The target is the uncharacterized protein MT1330 from Mycobacterium tuberculosis.

Target sequence: MFTRRFAASMVGTTLTAATLGLAALGFAGTASASSTDEAFLAQLQADGITPPSAARAIKDAHAVCDALDEGHSAKAVIKAVAKATGLSAKGAKTFAVDAASAYCPQYVTSS

Starting nanobody, numbered sequentially along the chain: QGQLVESGGGLVQPGGSLRLSCADAGDKLSGVPAAWYRQAPGKERELVARITGRGKTDYADFVKGRFTISRDNAKSTLYLQMNSLKPEDTAMYYCARQSINIAGGVDKTYWGQGTRVTVSA

Folding the sequences together gives this model.
Amino acid sequence: MFTRRFAASMVGTTLTAATLGLAALGFAGTASASSTDEAFLAQLQADGITPPSAARAIKDAHAVCDALDEGHSAKAVIKAVAKATGLSAKGAKTFAVDAASAYCPQYVTSS
Amino acid sequence: QGQLVESGGGLVQPGGSLRLSCADAGDKLSGVPAAWYRQAPGKERELVARITGRGKTDYADFVKGRFTISRDNAKSTLYLQMNSLKPEDTAMYYCARQSINIAGGVDKTYWGQGTRVTVSA
């Protein structure tokens, strides 16, 4: 079951990359096979969404992108996410935006 | 905003071929759902072929293998190769693409102005 939490508690603890990132930004693009998945899961946590597992979240995120690639409307995709995850409409939209930002960013930029 | 411009239409004899092109000046055809539609005089606009964001294709039953949709993502250009043309293929042909912004909850279909295909002896 997915859950929502306020992300306010993360503000003070996200500094692990702050001092390291500037000199290593050329290497911050160190694309390990899991870097996209880790960024997605971190974004869900920042937005207060707790999935039942990392694997379920990633699977559902790819399903969002698959549906968008098939030409389903944004509204239909958000509704399907709400049904599949049990999240509110607002939470489902947040999940869908995080998923698309990670795996199919063409669907988060206006065109 | 998207601007789609079709080209390649014309007069052709039955059995002939045409290749339609659709260019997007804003480079918005790459990686998004797109399609060709047609409209004969007095008829409703109908789907001819579509291509998904990842390149999977789908065709209306009346195409029966005669048409091929393709996309060059580098050029942001959509194509329709039409072979074995028949008089009933005479129509205005329109390029369409989706513009989806899931953050805004907005999706739109952008249409070109159309290119005319006339199939007659």

All structures and binding effects described here are computed, not measured.

## Step 1: Tryptophan in CDR1

First up is V32W, and the predicted verdict is neutral. The binder's Val32 only grazes target Gln106 and Tyr107, while the larger tryptophan rests against both and reaches Ser110. Next door, however, binder Gly31 loses its backbone hydrogen bond to target Tyr107, which may offset the added packing. The starting design stays.

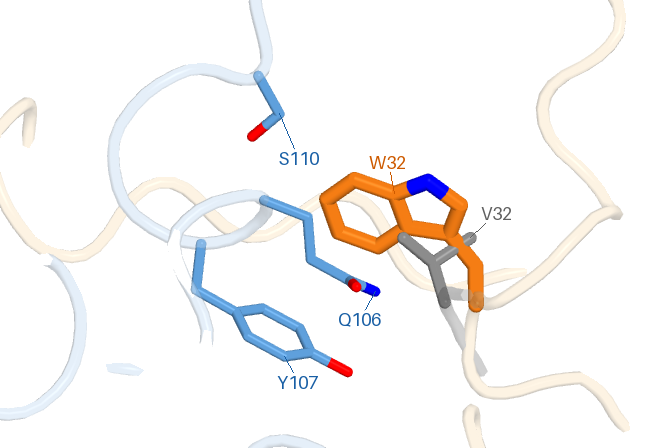
V32W, with the old side chain in gray, the new one in orange, and target Gln106, Tyr107 and Ser110 in blue. Only one of the repeated predictions is pictured each time, with dashes for its possible hydrogen bonds; the discussion ignores those that don't recur across predictions.

## Step 2: Replacements across two loops

Introducing G53R/R97Y/N101I is predicted to lower binding sharply, and the set is dropped. Beforehand, binder Gly53 hydrogen-bonds backbone to backbone with target Asp69, binder Asn101 lies against target Ser110, and binder Arg97 has no stable contact. The variant cannot be placed reliably on the target, so contacts cannot tell us which replacement is responsible.

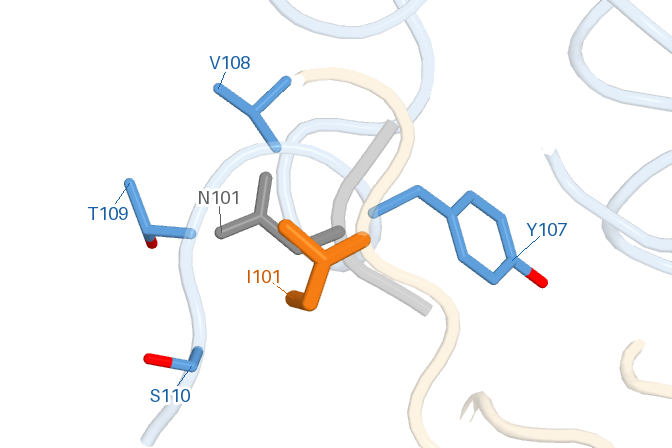
N101I beside target Tyr107, Val108, Thr109 and Ser110.

## Step 3: A ring at position 105

For the G105Y variant, predicted binding holds steady. Binder Gly105 hardly reaches target Ala74, whereas tyrosine spreads over the target's Lys75, Ile78 and Lys93. Other packing shifts, with binder Ala103 leaving target Val97, so the ring seems to trade one contact for another. Glycine stays.

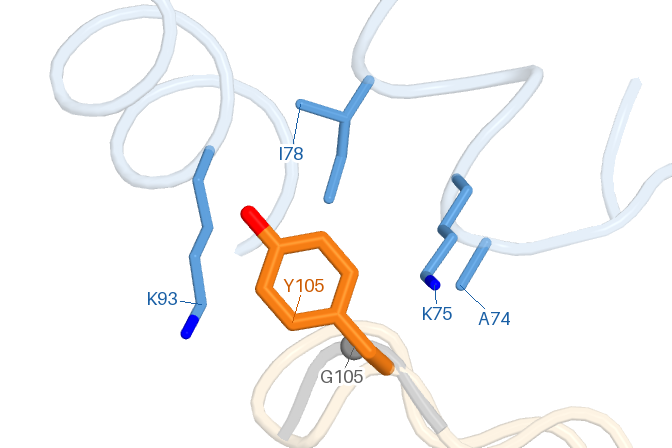
G105Y with target Ala74, Lys75, Ile78 and Lys93.

## Step 4: An amide at position 99

The expected consequence of S99N is preserved binding. Binder Ser99 just brushes target Ser111, and asparagine finds no lasting partner. Nearby, binder Asn101 exchanges packing on target Ser110 for hydrogen bonding with Thr109, apparently an even trade. The replacement is not kept.

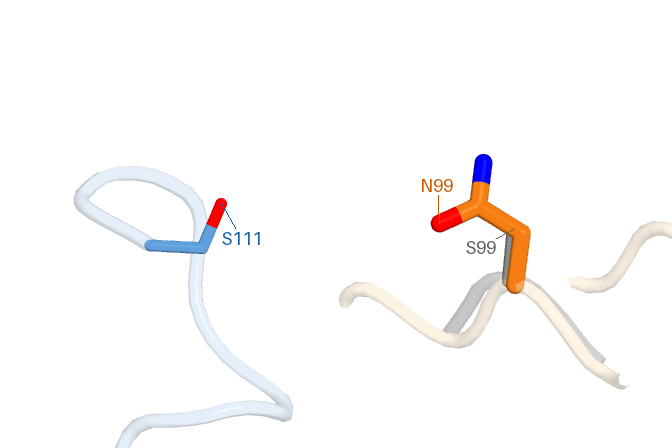
S99N near target Ser111.

## Step 5: Lysine at position 52

For T52K, the computed verdict is neutral. Binder Thr52 sits against target Glu70, and lysine adds a salt bridge to that contact. Binder Arg50 also pairs with this glutamate, but binder Asp58 now lies close to it, and their repulsion may cancel the benefit. Threonine remains.

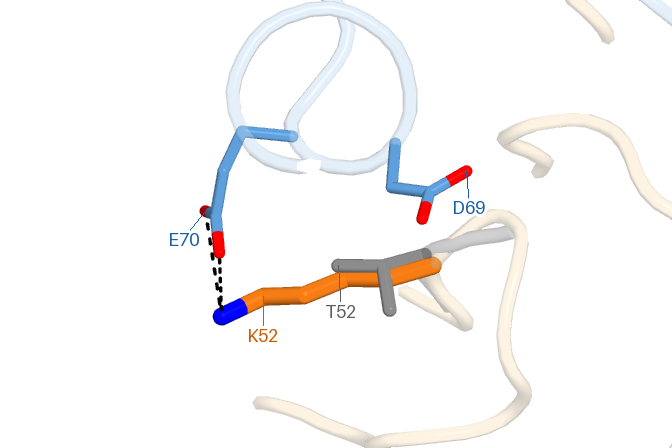
T52K beside target Asp69 and Glu70.

## Step 6: Removing a CDR2 charge

Introducing R54N is predicted to raise binding slightly. Binder Arg54 forms salt bridges with Asp66 and Asp69 on a target helix, while the shorter, neutral asparagine only rests against Asp69. The contacts do not explain why giving up those charge pairs helps. R54N joins the best design so far.

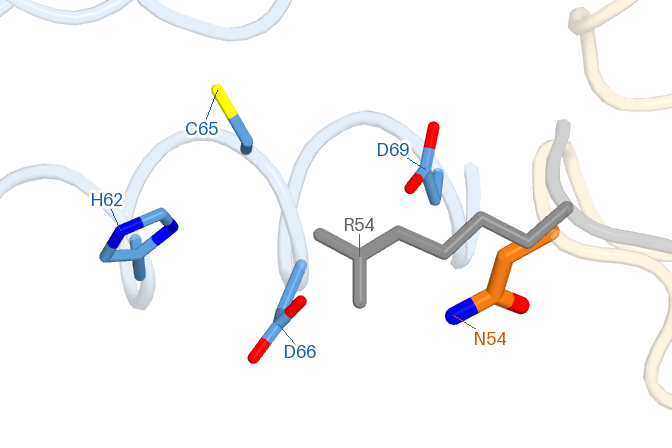
R54N with target His62, Cys65, Asp66 and Asp69.

## Step 7: Leucine at position 103

For the A103L variant, modelled binding strength shrinks. Leucine keeps alanine's backbone hydrogen bond to target Lys93 and contact with Val97, and extends to Val108. But binder Ile102 comes away from target Leu68, and binder Gly31 loses its hydrogen bond to target Gln106. The extra bulk may unsettle its neighbor, and alanine is retained.

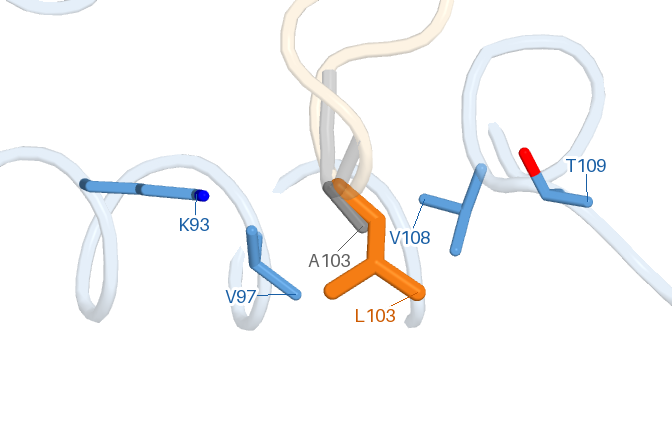
A103L among target Lys93, Val97, Val108 and Thr109.

## Step 8: Threonine at position 101

The predicted consequence of N101T is greatly weakened binding. Binder Asn101 leans on target Val108 in the best design so far, while threonine lies against Thr109 and Ser110 instead. Binder Ile102 also loses target Leu68, suggesting that the replacement changes how the loop is seated. It is discarded.

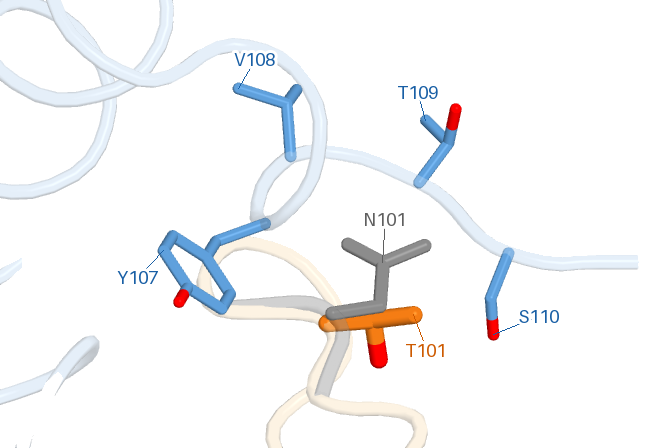
N101T alongside target Tyr107, Val108, Thr109 and Ser110.

## Step 9: Positions 54 and 102

Next comes N54R/I102V, and the computed verdict is a slight loss. The binder's restored arginine forms salt bridges with target Asp66, Asp69 and Glu70. Binder Val102, a carbon smaller than isoleucine, holds target Leu68, Ala74 and Val97 but gives up Val77, Ile78 and Ala96. Binder Ala103 also loses its hydrogen bond to target Lys93. Neither replacement can be blamed alone, and the pair is set aside.

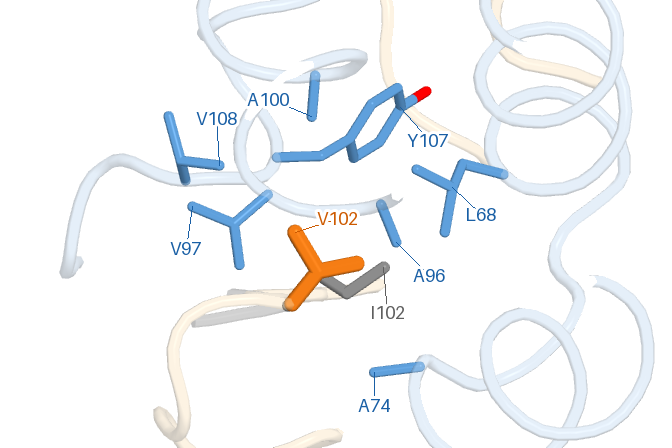
I102V among target Leu68, Ala74, Ala96, Val97 and Tyr107.

## Step 10: Positions 56 and 102

Introducing K56R/I102V is expected to raise binding. Binder Lys56 scarcely meets target Glu70, but arginine, with its broad charged tip, forms a salt bridge there, as does binder Arg50. Binder Val102 again covers less of the hydrophobic pocket while keeping its backbone bond to target Tyr107. The charge pairing is a plausible source of the gain, though it is not isolated. Both replacements carry forward.

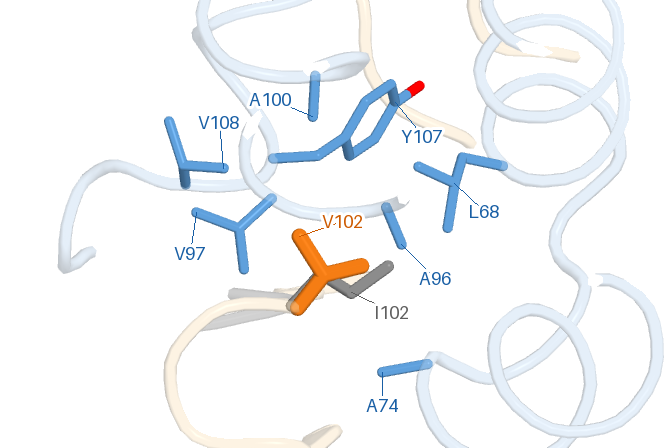
I102V with target Leu68, Ala74, Val97 and Tyr107.

## Step 11: Positions 54, 103 and 104

For the N54R/A103L/G104S variant, predicted binding grows slightly. Binder Arg54 regains salt bridges to target Asp66 and Asp69, and binder Leu103 settles against target Val97 and Val108. Binder Ser104 makes no lasting contact, where glycine skimmed target Lys93. Binder Asn101 and Tyr110 also gain hydrogen bonds to the target's backbone.

Leucine may fit better beside the binder's smaller Val102 than beside isoleucine, but the credit cannot be divided. All three replacements are kept.

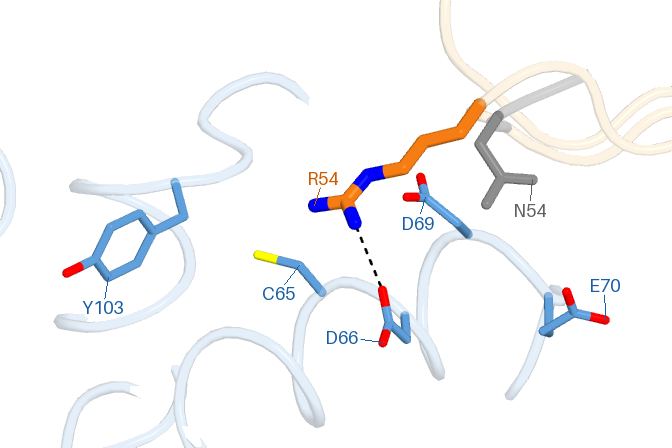
N54R near target Cys65, Asp66, Asp69 and Glu70.

## Step 12: Glycine, proline and glutamate

The modelled consequence of T52G/V102P/D107E is far weaker binding, with no trustworthy structure for the complex. Before the change, binder Thr52 touches target Glu70, binder Asp107 touches target Ser73, and binder Val102 pairs with the backbone of target Tyr107. Proline lacks a backbone NH and restricts the loop, so it could break that pairing, although the other replacements may contribute. None is kept.

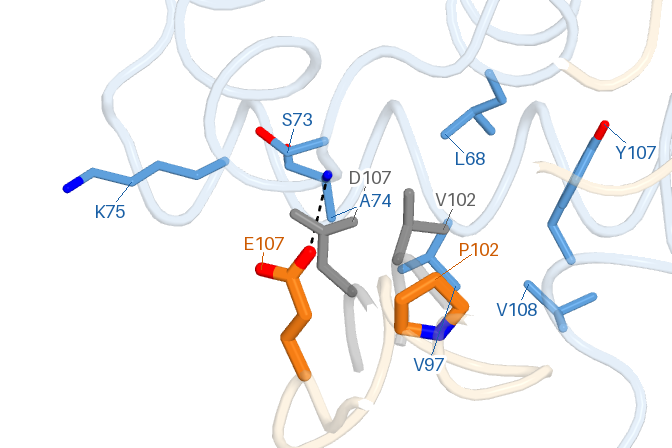
V102P/D107E with target Leu68, Ser73, Ala74, Val97 and Tyr107.

## Step 13: Methionine at position 101

For N101M, the predicted verdict is a large loss. Binder Asn101 now hydrogen-bonds to the backbone of target Val108 and Ser110. Methionine lies along the target's Thr109, Ser110 and Ser111 but has no side-chain amide to make those bonds. Binder Val102 also loses target Ala74. As with threonine, the disturbance seems to spread into the pocket, and asparagine stays.

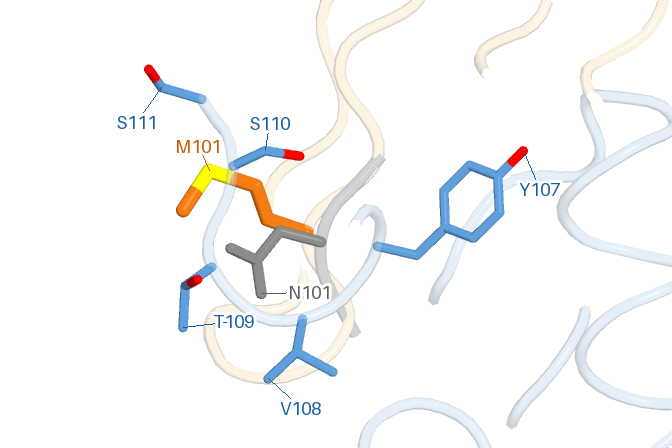
N101M along target Val108, Thr109, Ser110 and Ser111.

## Step 14: Isoleucine at position 102

Introducing V102I is expected to leave binding about the same. Isoleucine recovers target Val77, Ile78 and Ala96, loses Leu68, and keeps the backbone bond to Tyr107. The pocket appears to accept either branched side chain, which points toward K56R as the helpful part of step 10. Valine remains in the best design so far.

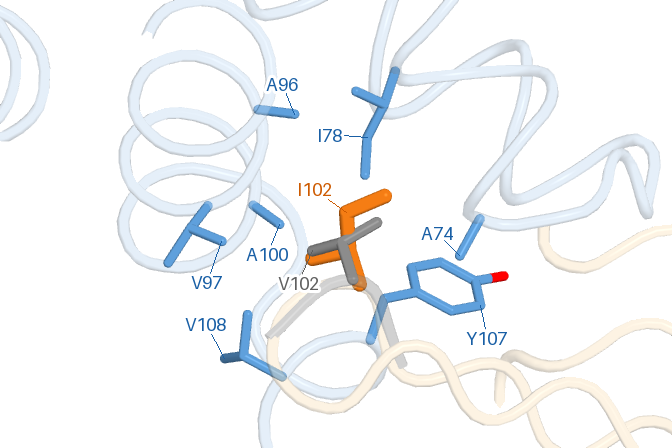
V102I among target Ala74, Ile78, Ala96, Val97 and Tyr107.

## Step 15: Glycine in CDR1

For the K28G variant, computed binding strength grows a little. Binder Lys28 makes only glancing contact with target Ser111, and glycine has no steady partner. A change in loop flexibility could matter, but the contacts offer no explanation. The replacement carries forward.

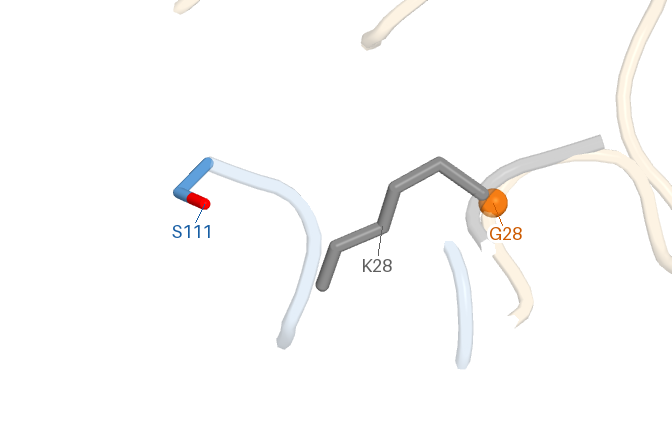
K28G near target Ser111.

## Step 16: Three neighbors in CDR3

The predicted consequence of S99H/I100Q/N101T is slightly weakened binding. Binder His99 hydrogen-bonds to the backbone of target Ser110 and Ser111, which serine only brushed. Binder Gln100 trades isoleucine's packing against target Gly71 and Ala74 for bonds to the backbone of Leu68 and His72. Binder Thr101 loses asparagine's bonds to target Val108 and Ser110. The new polar contacts may cushion a replacement that was very costly alone, but the set is not kept.

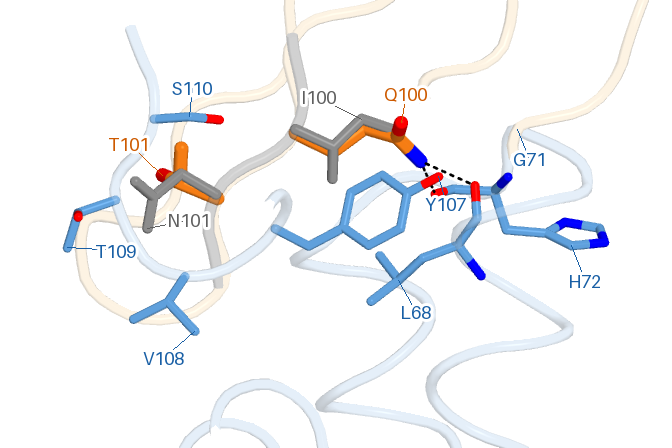
I100Q/N101T with target Leu68, His72, Tyr107, Val108 and Thr109.

## Step 17: Positions 102 and 106

For V102I/V106D, the computed verdict is a loss. Binder Ile102 fills the pocket as in step 14, while binder Asp106 has no stable contact where valine grazed target Ala74 and Ser111. Binder Gln98 loses its hydrogen bond to target Gly71, and binder Ile100 leaves target Tyr107. Since V102I alone was neutral in a nearly identical design, the aspartate is the likelier cause, perhaps by reshaping the loop. The pair is dropped.

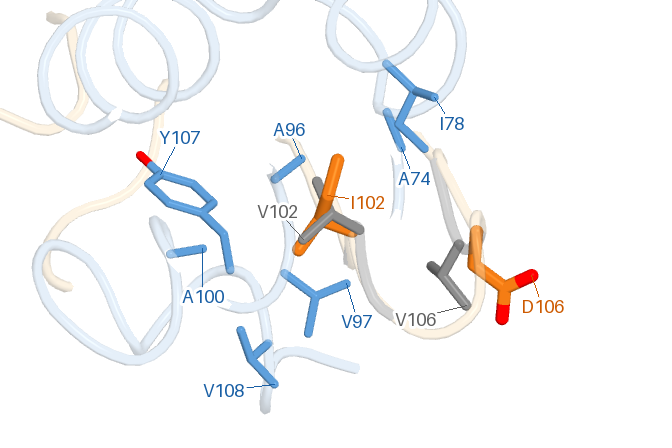
V102I/V106D with target Ala74, Ile78, Val97 and Tyr107.

## What this target wants

The best design overall comes from step 15. It carries K28G/K56R/I102V/A103L/G104S and is predicted to bind far better than the starting nanobody.

Final sequence: QGQLVESGGGLVQPGGSLRLSCADAGDGLSGVPAAWYRQAPGKERELVARITGRGRTDYADFVKGRFTISRDNAKSTLYLQMNSLKPEDTAMYYCARQSINVLSGVDKTYWGQGTRVTVSA

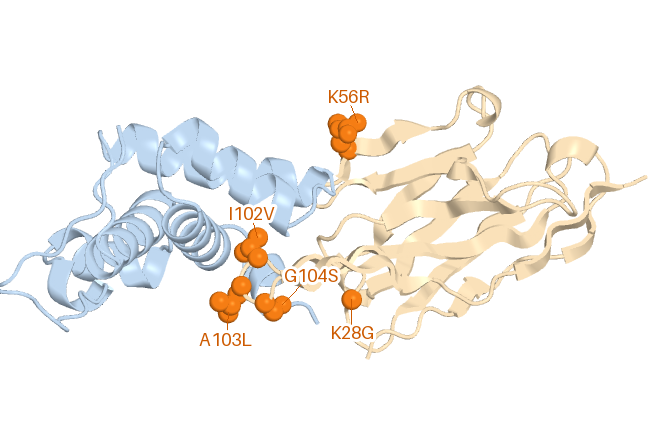
The final complex, with the target in pale blue, the binder in pale orange, and side chains that differ from the start as orange spheres.

The predictions favor a CDR3 that combines hydrophobic packing with hydrogen bonds to the target's backbone. Binder position 102 suits valine or isoleucine, tucked against target Ala74 and Val97 with its backbone paired to Tyr107. The binder's Ile100 and Leu103 extend that packing, though the leucine succeeds only in combination. Binder position 101 prefers asparagine, which bonds to the backbone of target Val108 and Ser110.

In CDR2, the predictions favor arginines facing the target's acidic patch, especially binder Arg50 and Arg56 around target Glu70. More positive charge is not automatically better: lysine at binder position 52 is neutral, and position 54 works with asparagine as well as arginine.

The changes to avoid are replacing binder Asn101 and, on less direct evidence, placing proline at binder position 102 or aspartate at 106. Large aromatic rings at binder positions 32 and 105 add local contact without improving predicted binding.